The target is the putative alcohol dehydrogenase transcription factor Myb/SANT-like-containing protein 1 from Pleocyemata, possibly a single domain of it: MSVPPSATDQGNVHWSREETMVLIELYRQHPCLWNVKVDMYRDRDKRAAALRQITEDMNRSGTTVTTSDVKRKIESLRNQHRRELRKMQK

The starting binder is a nanobody (VHH): EVQLVESGGGLVQPGGSLRLSCAASGGDTNMNIAGWFRQAPGKEREFVAAINTDYGQIAYADSVKGRFTISADNSKNTAYLQMNSLKPEDTAVYYCAKENPDFDWDWGQGTLVTVSS

Predicted complex (target, then binder):
């Protein structure tokens, strides 16, 4: 059982490689969070529900994170992806 | 705190064109996920267009497909809406929006577009 990653660290949660790969897969399963072509993308309530579902699924597998931790990690992964794309285009 | 400033609105005849710009400054200025919305008098704000530059994804409302083009230049923190073949029903205040890290929208103050013969 892993130690909760975020409770006392001001939202600077350390994500293991394994936890990060699980999050990426869960994120991919919710197109309303990333696919502007899906009508649900513009629906605030459906996006909020998707983030809660990801949080519940992460915590079911033994991780302890909040929805804020999930949002922050997804944004971090988006920024890393953007930086790597820019490097490849040079 | 991010500020979004729209420009390029004005009065135009039917069949005319306008190009709207939206510049982000302050806080989180990335325009990777941006959109345009509009609100006519007495109506609810409605979606016009959105772009996600991370995946090259663009979506339009049915009423503007083929006439409007959204784009973004992230080196300038700016999104654009090219509006062609304008119709009187396109008359509205146009709002720029960007997705913020909390998965919600930050909004500009709007720019008025009037299409009138």

The site spans a target loop carrying W34, V36 and Y41 and helices rich in positive charge, including R47, K71, R78 and R82. The binder meets it mainly through its three variable loops, CDR1 to CDR3. Numbering runs sequentially along each chain, without an antibody scheme. All structures and binding outcomes here are predicted, not measured. Each mutant is built on and compared with the working design, the best so far.

## Mutant 1

A50→M + Q57→Y alters CDR2, where A50 rests on target V36, and Q57 touches target N35 and hydrogen-bonds to the V36 backbone. The predicted effect on binding is neutral. M50 reaches farther, to target Y41 and R42, while Y57 lies against W34 and N35 without the hydrogen bond. Gains and losses may cancel, and the starting design stays.

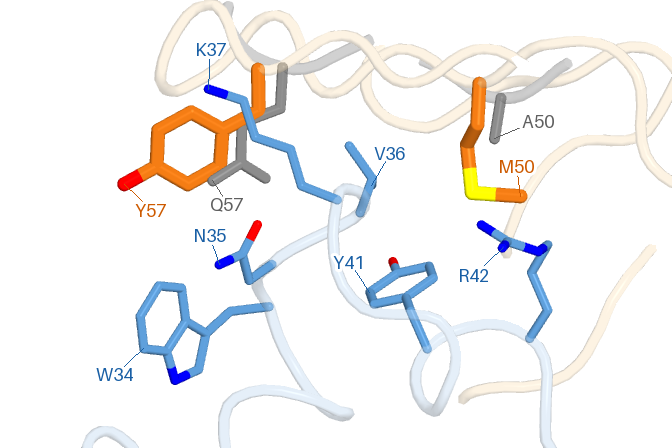
Q57→Y and A50→M near target W34, V36 and Y41, with old side chains gray, new ones orange and target residues blue. Each close-up shows one of several predicted models, with close polar atoms joined by dashes; the text goes by what most predictions agree on, which may be fewer bonds.

## Mutant 2

E99→D + D104→K changes two CDR3 acids: E99 forms salt bridges with target R47 and R78, and D104 with target R44. The pair is predicted to render the binder far less sticky. No reliable complex emerges. Aspartate may be too short to bridge both arginines, and lysine may be repelled by R44.

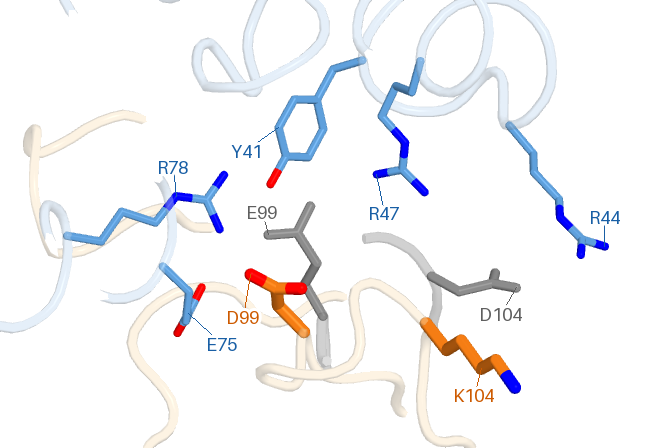
E99→D and D104→K overlaid on the earlier pose, near target R44, R47 and R78.

## Mutant 3

D54→E + Y55→F + I58→V falls in CDR2. D54 pairs with target R82, Y55 grazes target W34, and I58 grazes V36 and K37. Introducing these substitutions leaves predicted affinity about the same. F55 settles among target W34, L85, R86, M88 and Q89, but E54 trades its salt bridge for contact with R78, perhaps offsetting that gain. V58 remains peripheral, and none is kept.

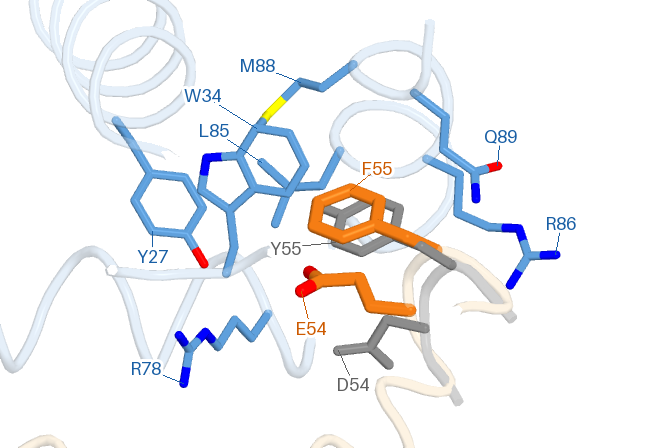
Y55→F and D54→E near target W34, R78 and L85.

## Mutant 4

N32→Q lengthens a CDR1 side chain that leans on target R82. The mutant is expected to bind much like the working design. Q32 only brushes target R78 and N79, suggesting that neither amide contributes much.

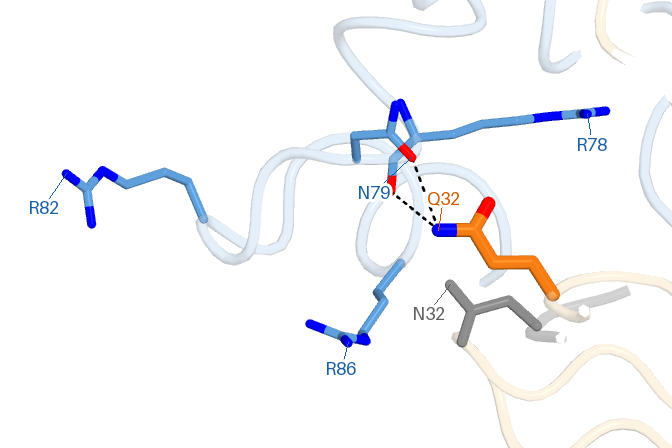
N32→Q near target R78, N79 and R82.

## Mutant 5

N52→D replaces a CDR2 residue that touches target V36 and hydrogen-bonds to the W34 backbone. The computed effect on binding is strongly detrimental. The mutant has no dependable pose. Although similar in shape, aspartate cannot donate a hydrogen bond and is costly to bury, either of which could explain the loss.

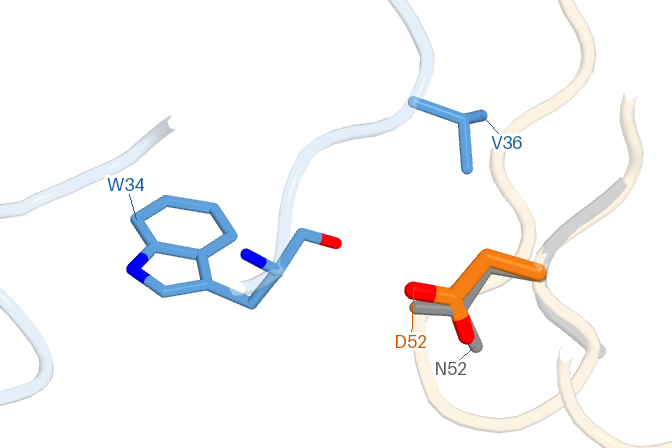
N52→D overlaid on the earlier pose, beside target W34 and V36.

## Mutant 6

N30→R + D54→Y + Y55→L spans CDR1 and CDR2. N30 lightly touches target E75 and R82, D54 pairs with R82, and Y55 skims W34. Together they render the binder stickier in the prediction, and this mutant becomes the working design.

R30 forms a salt bridge with target E75. Y54 hydrogen-bonds to target Y27 and R78 and lies against R78, R82 and L85, while L55 nestles among W34, L85, R86, M88 and Q89. Arginine stems offer nonpolar surface, so broad packing may outweigh the lost charge pair, though no substitution can be credited alone.

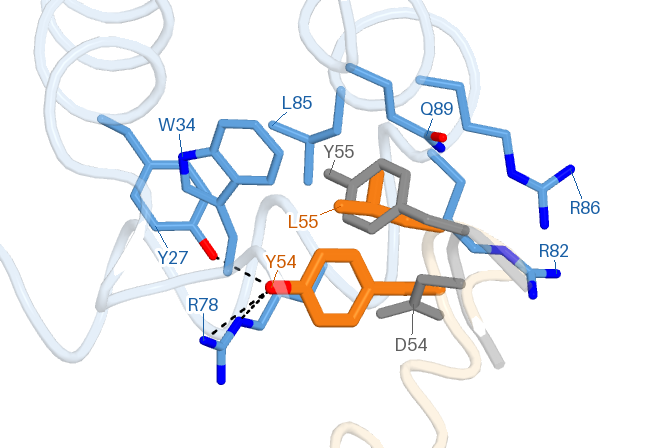
D54→Y and Y55→L among target Y27, W34, R78 and L85.

## Mutant 7

R30→G + E99→P replaces the partner of target E75 and the partner of target R47 and R78. Introducing the pair sharply lowers predicted affinity. No credible pose remains. Both charges disappear, and proline may also distort CDR3.

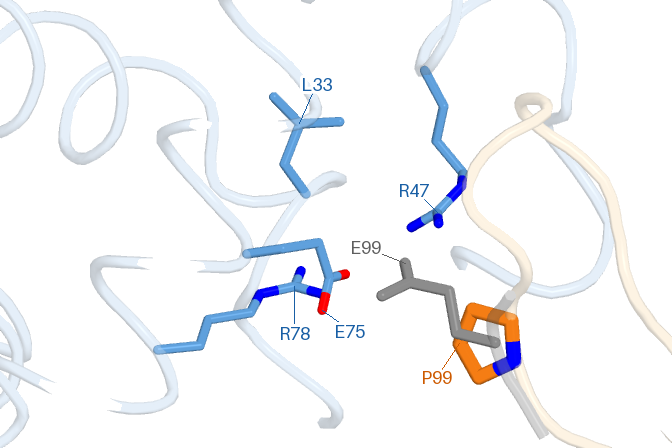
E99→P overlaid on the earlier pose, near target R47 and R78.

## Mutant 8

R30→D + N52→Y changes the residues bonded to target E75 and the target W34 backbone. Carrying both, the binder is predicted to be much weaker than the working design. D30 pairs with target R82 but sits near the like charge of E75. Y52 touches W34 without the hydrogen bond, a loss that may matter, given mutant 5.

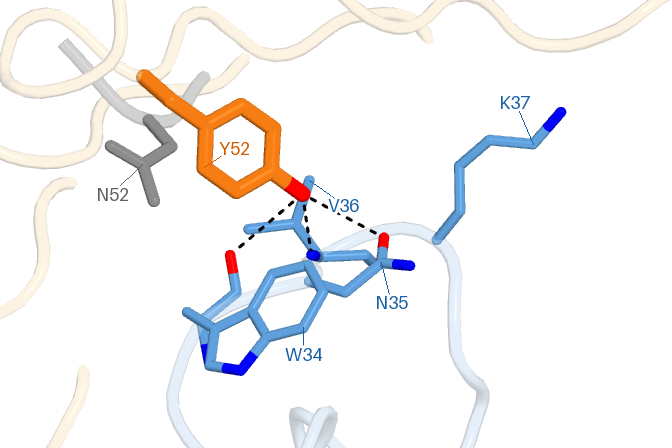
N52→Y near target W34, N35 and V36.

## Mutant 9

R30→Y alone replaces the arginine that pairs with target E75 and contacts N79. The modelled effect on binding is neutral. Y30 hardly reaches N79, so the salt bridge appears dispensable, pointing toward positions 99 and 52 in the previous two losses. The working design retains R30.

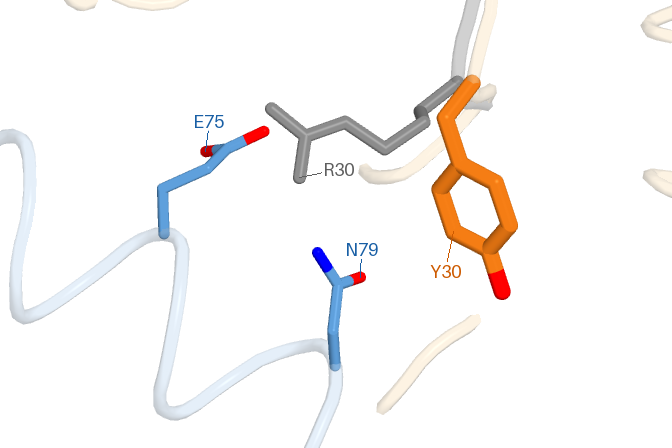
R30→Y near target E75 and N79.

## Mutant 10

P101→R + D104→L alters CDR3, where P101 grazes target K71 and D104 now only brushes target R44 and R47. The pair is predicted to make the binder stickier, and both are carried forward. R101 forms a salt bridge with target E75, and L104 rests against R44. Either may help, since both replace marginal contacts with closer ones.

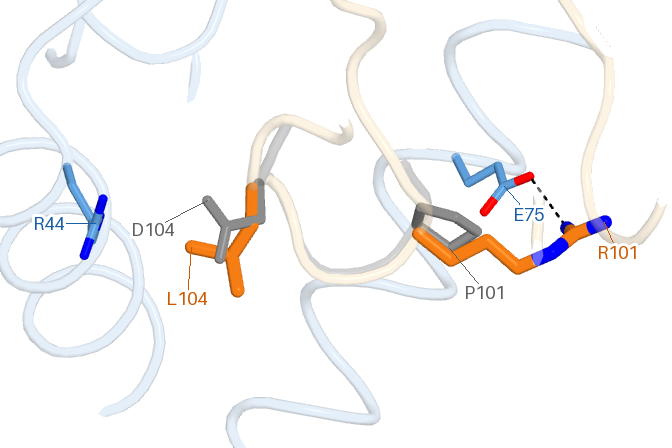
P101→R and D104→L with target E75 and R44.

## Mutant 11

I33→L + Y54→D + E99→L touches all three loops. I33 contacts target Y41, Y54 contacts R78 and R86, and E99 bridges R47 and R78. Introducing the trio greatly lowers computed affinity. No trustworthy complex forms. Losing the ring and the glutamate may both contribute.

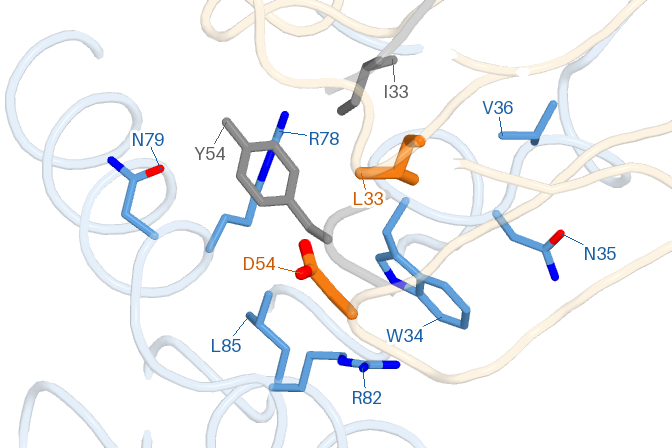
Y54→D and I33→L near target W34, V36, R78 and R82.

## Mutant 12

Y54→Q + A59→D changes CDR2, where Y54 lies on target R78 and bonds to R86, and A59 touches target V36 and K37. The mutant is predicted to be a weaker binder than the working design. Q54 hydrogen-bonds to target N79 and R82, and D59 pairs with K37 but leaves V36. Exposed polar bonds compete with water and may not repay the lost packing.

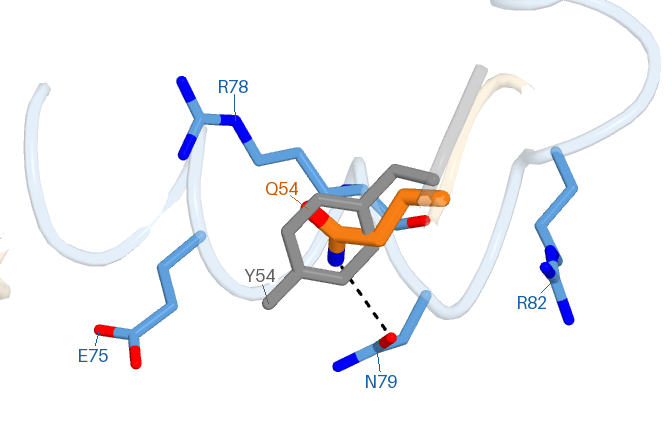
Y54→Q near target R78, N79 and R82.

## Mutant 13

Y54→W + L55→F + F103→A alters three packing residues. Y54 contacts target R78, L55 meets W34, L85 and R86, and F103 in CDR3 sits among target L51, K71, I74 and R78. The predicted effect is severely detrimental. No pose is well defined. Phenylalanine was tolerated at 55 in mutant 3, so the emptied space at 103 or the bulk of W54 is the likelier cause.

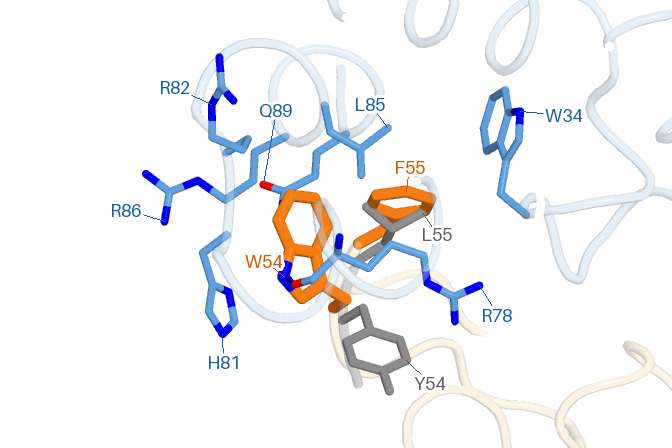
L55→F and Y54→W near target W34, R78 and L85.

## Mutant 14

I33→F + Y54→N + Q57→R replaces residues touching target Y41, R78, and V36 and Q89, respectively. The changes render the binder far less sticky in the model. The pose shifts: F33 meets target W34, V36 and M40, N54 reaches N79 and H81, and R57 approaches K90. Binder N52 loses its bond to W34, suggesting that the new side chains displace CDR2.

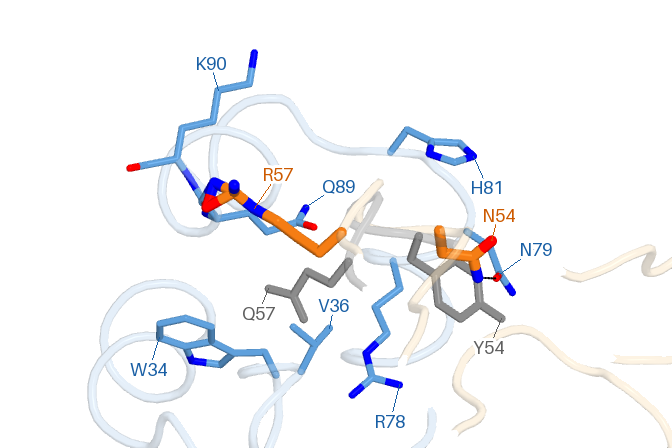
Q57→R and Y54→N near target V36, R78, H81 and K90.

## Mutant 15

I33→L + N52→D + D102→E changes the partners of target Y41, the W34 backbone and K71, respectively. Introducing them lowers predicted affinity steeply. L33 moves to target M40 and E102 keeps the salt bridge, but D52 loses the backbone bond. As mutant 5 suggests, N52→D could suffice to explain this.

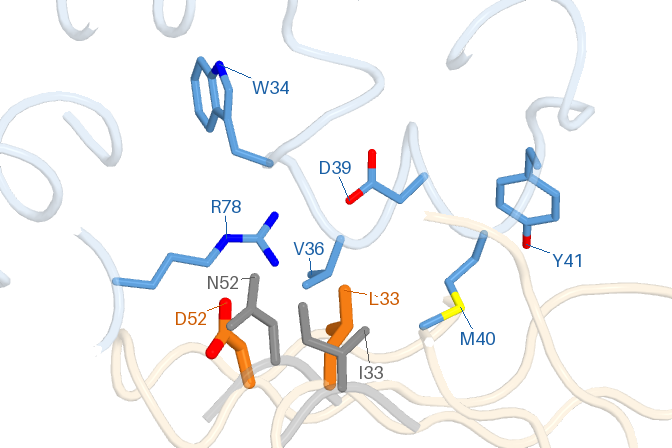
I33→L and N52→D near target W34, V36, M40 and Y41.

## Mutant 16

N32→H replaces a CDR1 residue that now only skims target R82. Carrying it, the binder is predicted to be stronger, and it becomes the working design. H32 hydrogen-bonds to target E75 and lies against R78. The ring seems to combine a donor with a flat packing face, which asparagine and glutamine supply less well.

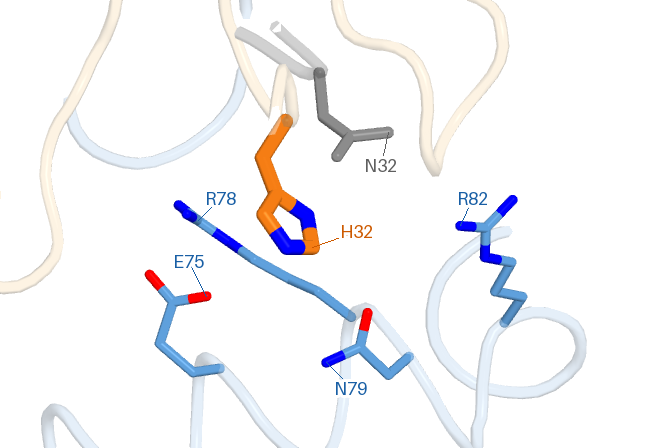
N32→H near target E75 and R78.

## Mutant 17

R30→Y + F103→R replaces the partner of target E75 and the ring lodged among target L51, K71, I74 and R78. The computed effect on binding is heavily unfavorable. No convincing pose results. R30→Y was neutral earlier, so the likely cause is a positive charge entering a partly nonpolar, already positive pocket.

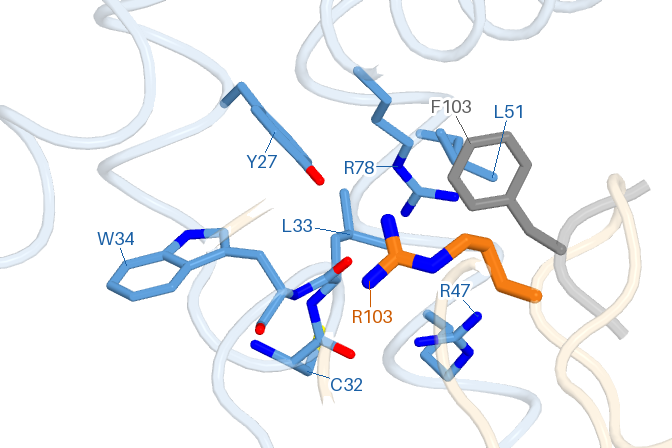
F103→R overlaid on the earlier pose, near target R47, L51 and R78.

## Mutant 18

I33→V + Y54→L + L55→D changes I33, now on target M40; Y54, bonded to target Y27 and R78; and L55, against target W34, L85, R86 and M88. The binder is predicted to become much less sticky. V33 meets target Y41, L54 keeps only R78, and D55 touches only Q89. Abandoning the nonpolar patch probably costs much, and binder N52 also loses its backbone bond.

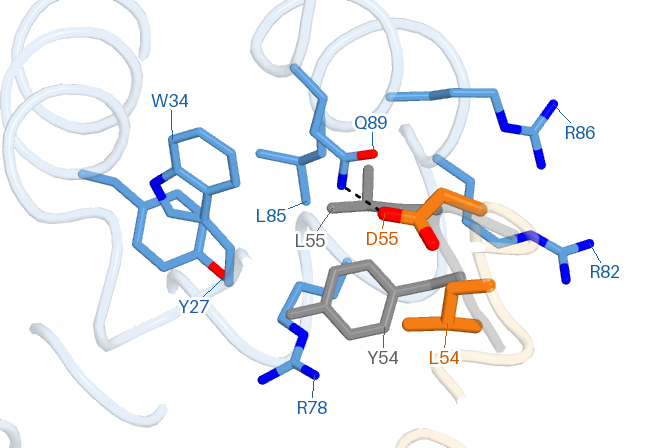
Y54→L and L55→D near target Y27, W34, L85 and Q89.

## Mutant 19

R30→Q + I33→V + F103→L replaces the partners of target E75, M40 and the L51 pocket, respectively. Introducing them greatly reduces modelled affinity. Q30 merely grazes target N79, and V33 shifts to Y41. L103 retains target L51, I74 and the backbone bond to R47 but loses K71 and R78. Leucine may underfill the pocket, although V33 could share the blame.

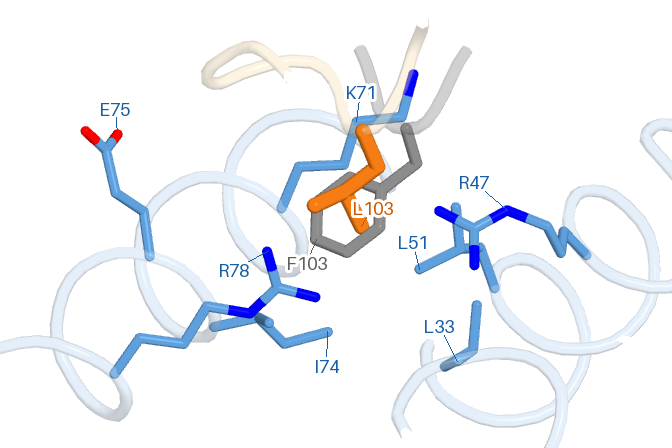
F103→L among target L51, K71, I74 and R78.

## The final design

The best design overall is mutant 16: EVQLVESGGGLVQPGGSLRLSCAASGGDTRMHIAGWFRQAPGKEREFVAAINTYLGQIAYADSVKGRFTISADNSKNTAYLQMNSLKPEDTAVYYCAKENRDFLWDWGQGTLVTVSS

It carries N30→R + N32→H + D54→Y + Y55→L + P101→R + D104→L. It is predicted to bind far better than the start, with a confidently modelled interface, although R101 and L104 are not among its main contacts.

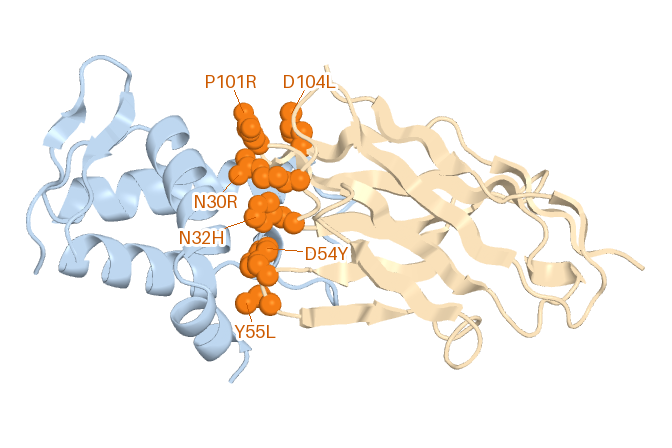
The final complex, with the target pale blue, the binder pale orange and side chains that differ from the start as orange spheres.

## What the target wants

In CDR3, the predictions favor glutamate at 99, between target R47 and R78, and phenylalanine at 103, in the pocket by target L51 and I74. In CDR2, they favor asparagine at 52 for the target W34 backbone, tyrosine at 54 to pack and hydrogen-bond around target R78, and a nonpolar side chain such as leucine at 55 against W34 and L85. In CDR1, histidine at 32 suits target E75 and R78, while position 30 tolerates tyrosine as well as arginine. Binder I33 and W105 cover the target loop around M40 and Y41.

The predictions disfavor aspartate at 52, a smaller or charged residue at 103, loss of the glutamate at 99, and trading the packing at 54 and 55 for smaller polar groups. Of these, only the first rests on a single substitution. Despite the site's positive charge, adding acids offers no general gain: the predictions favor one well-placed glutamate supported by close packing and specific hydrogen bonds.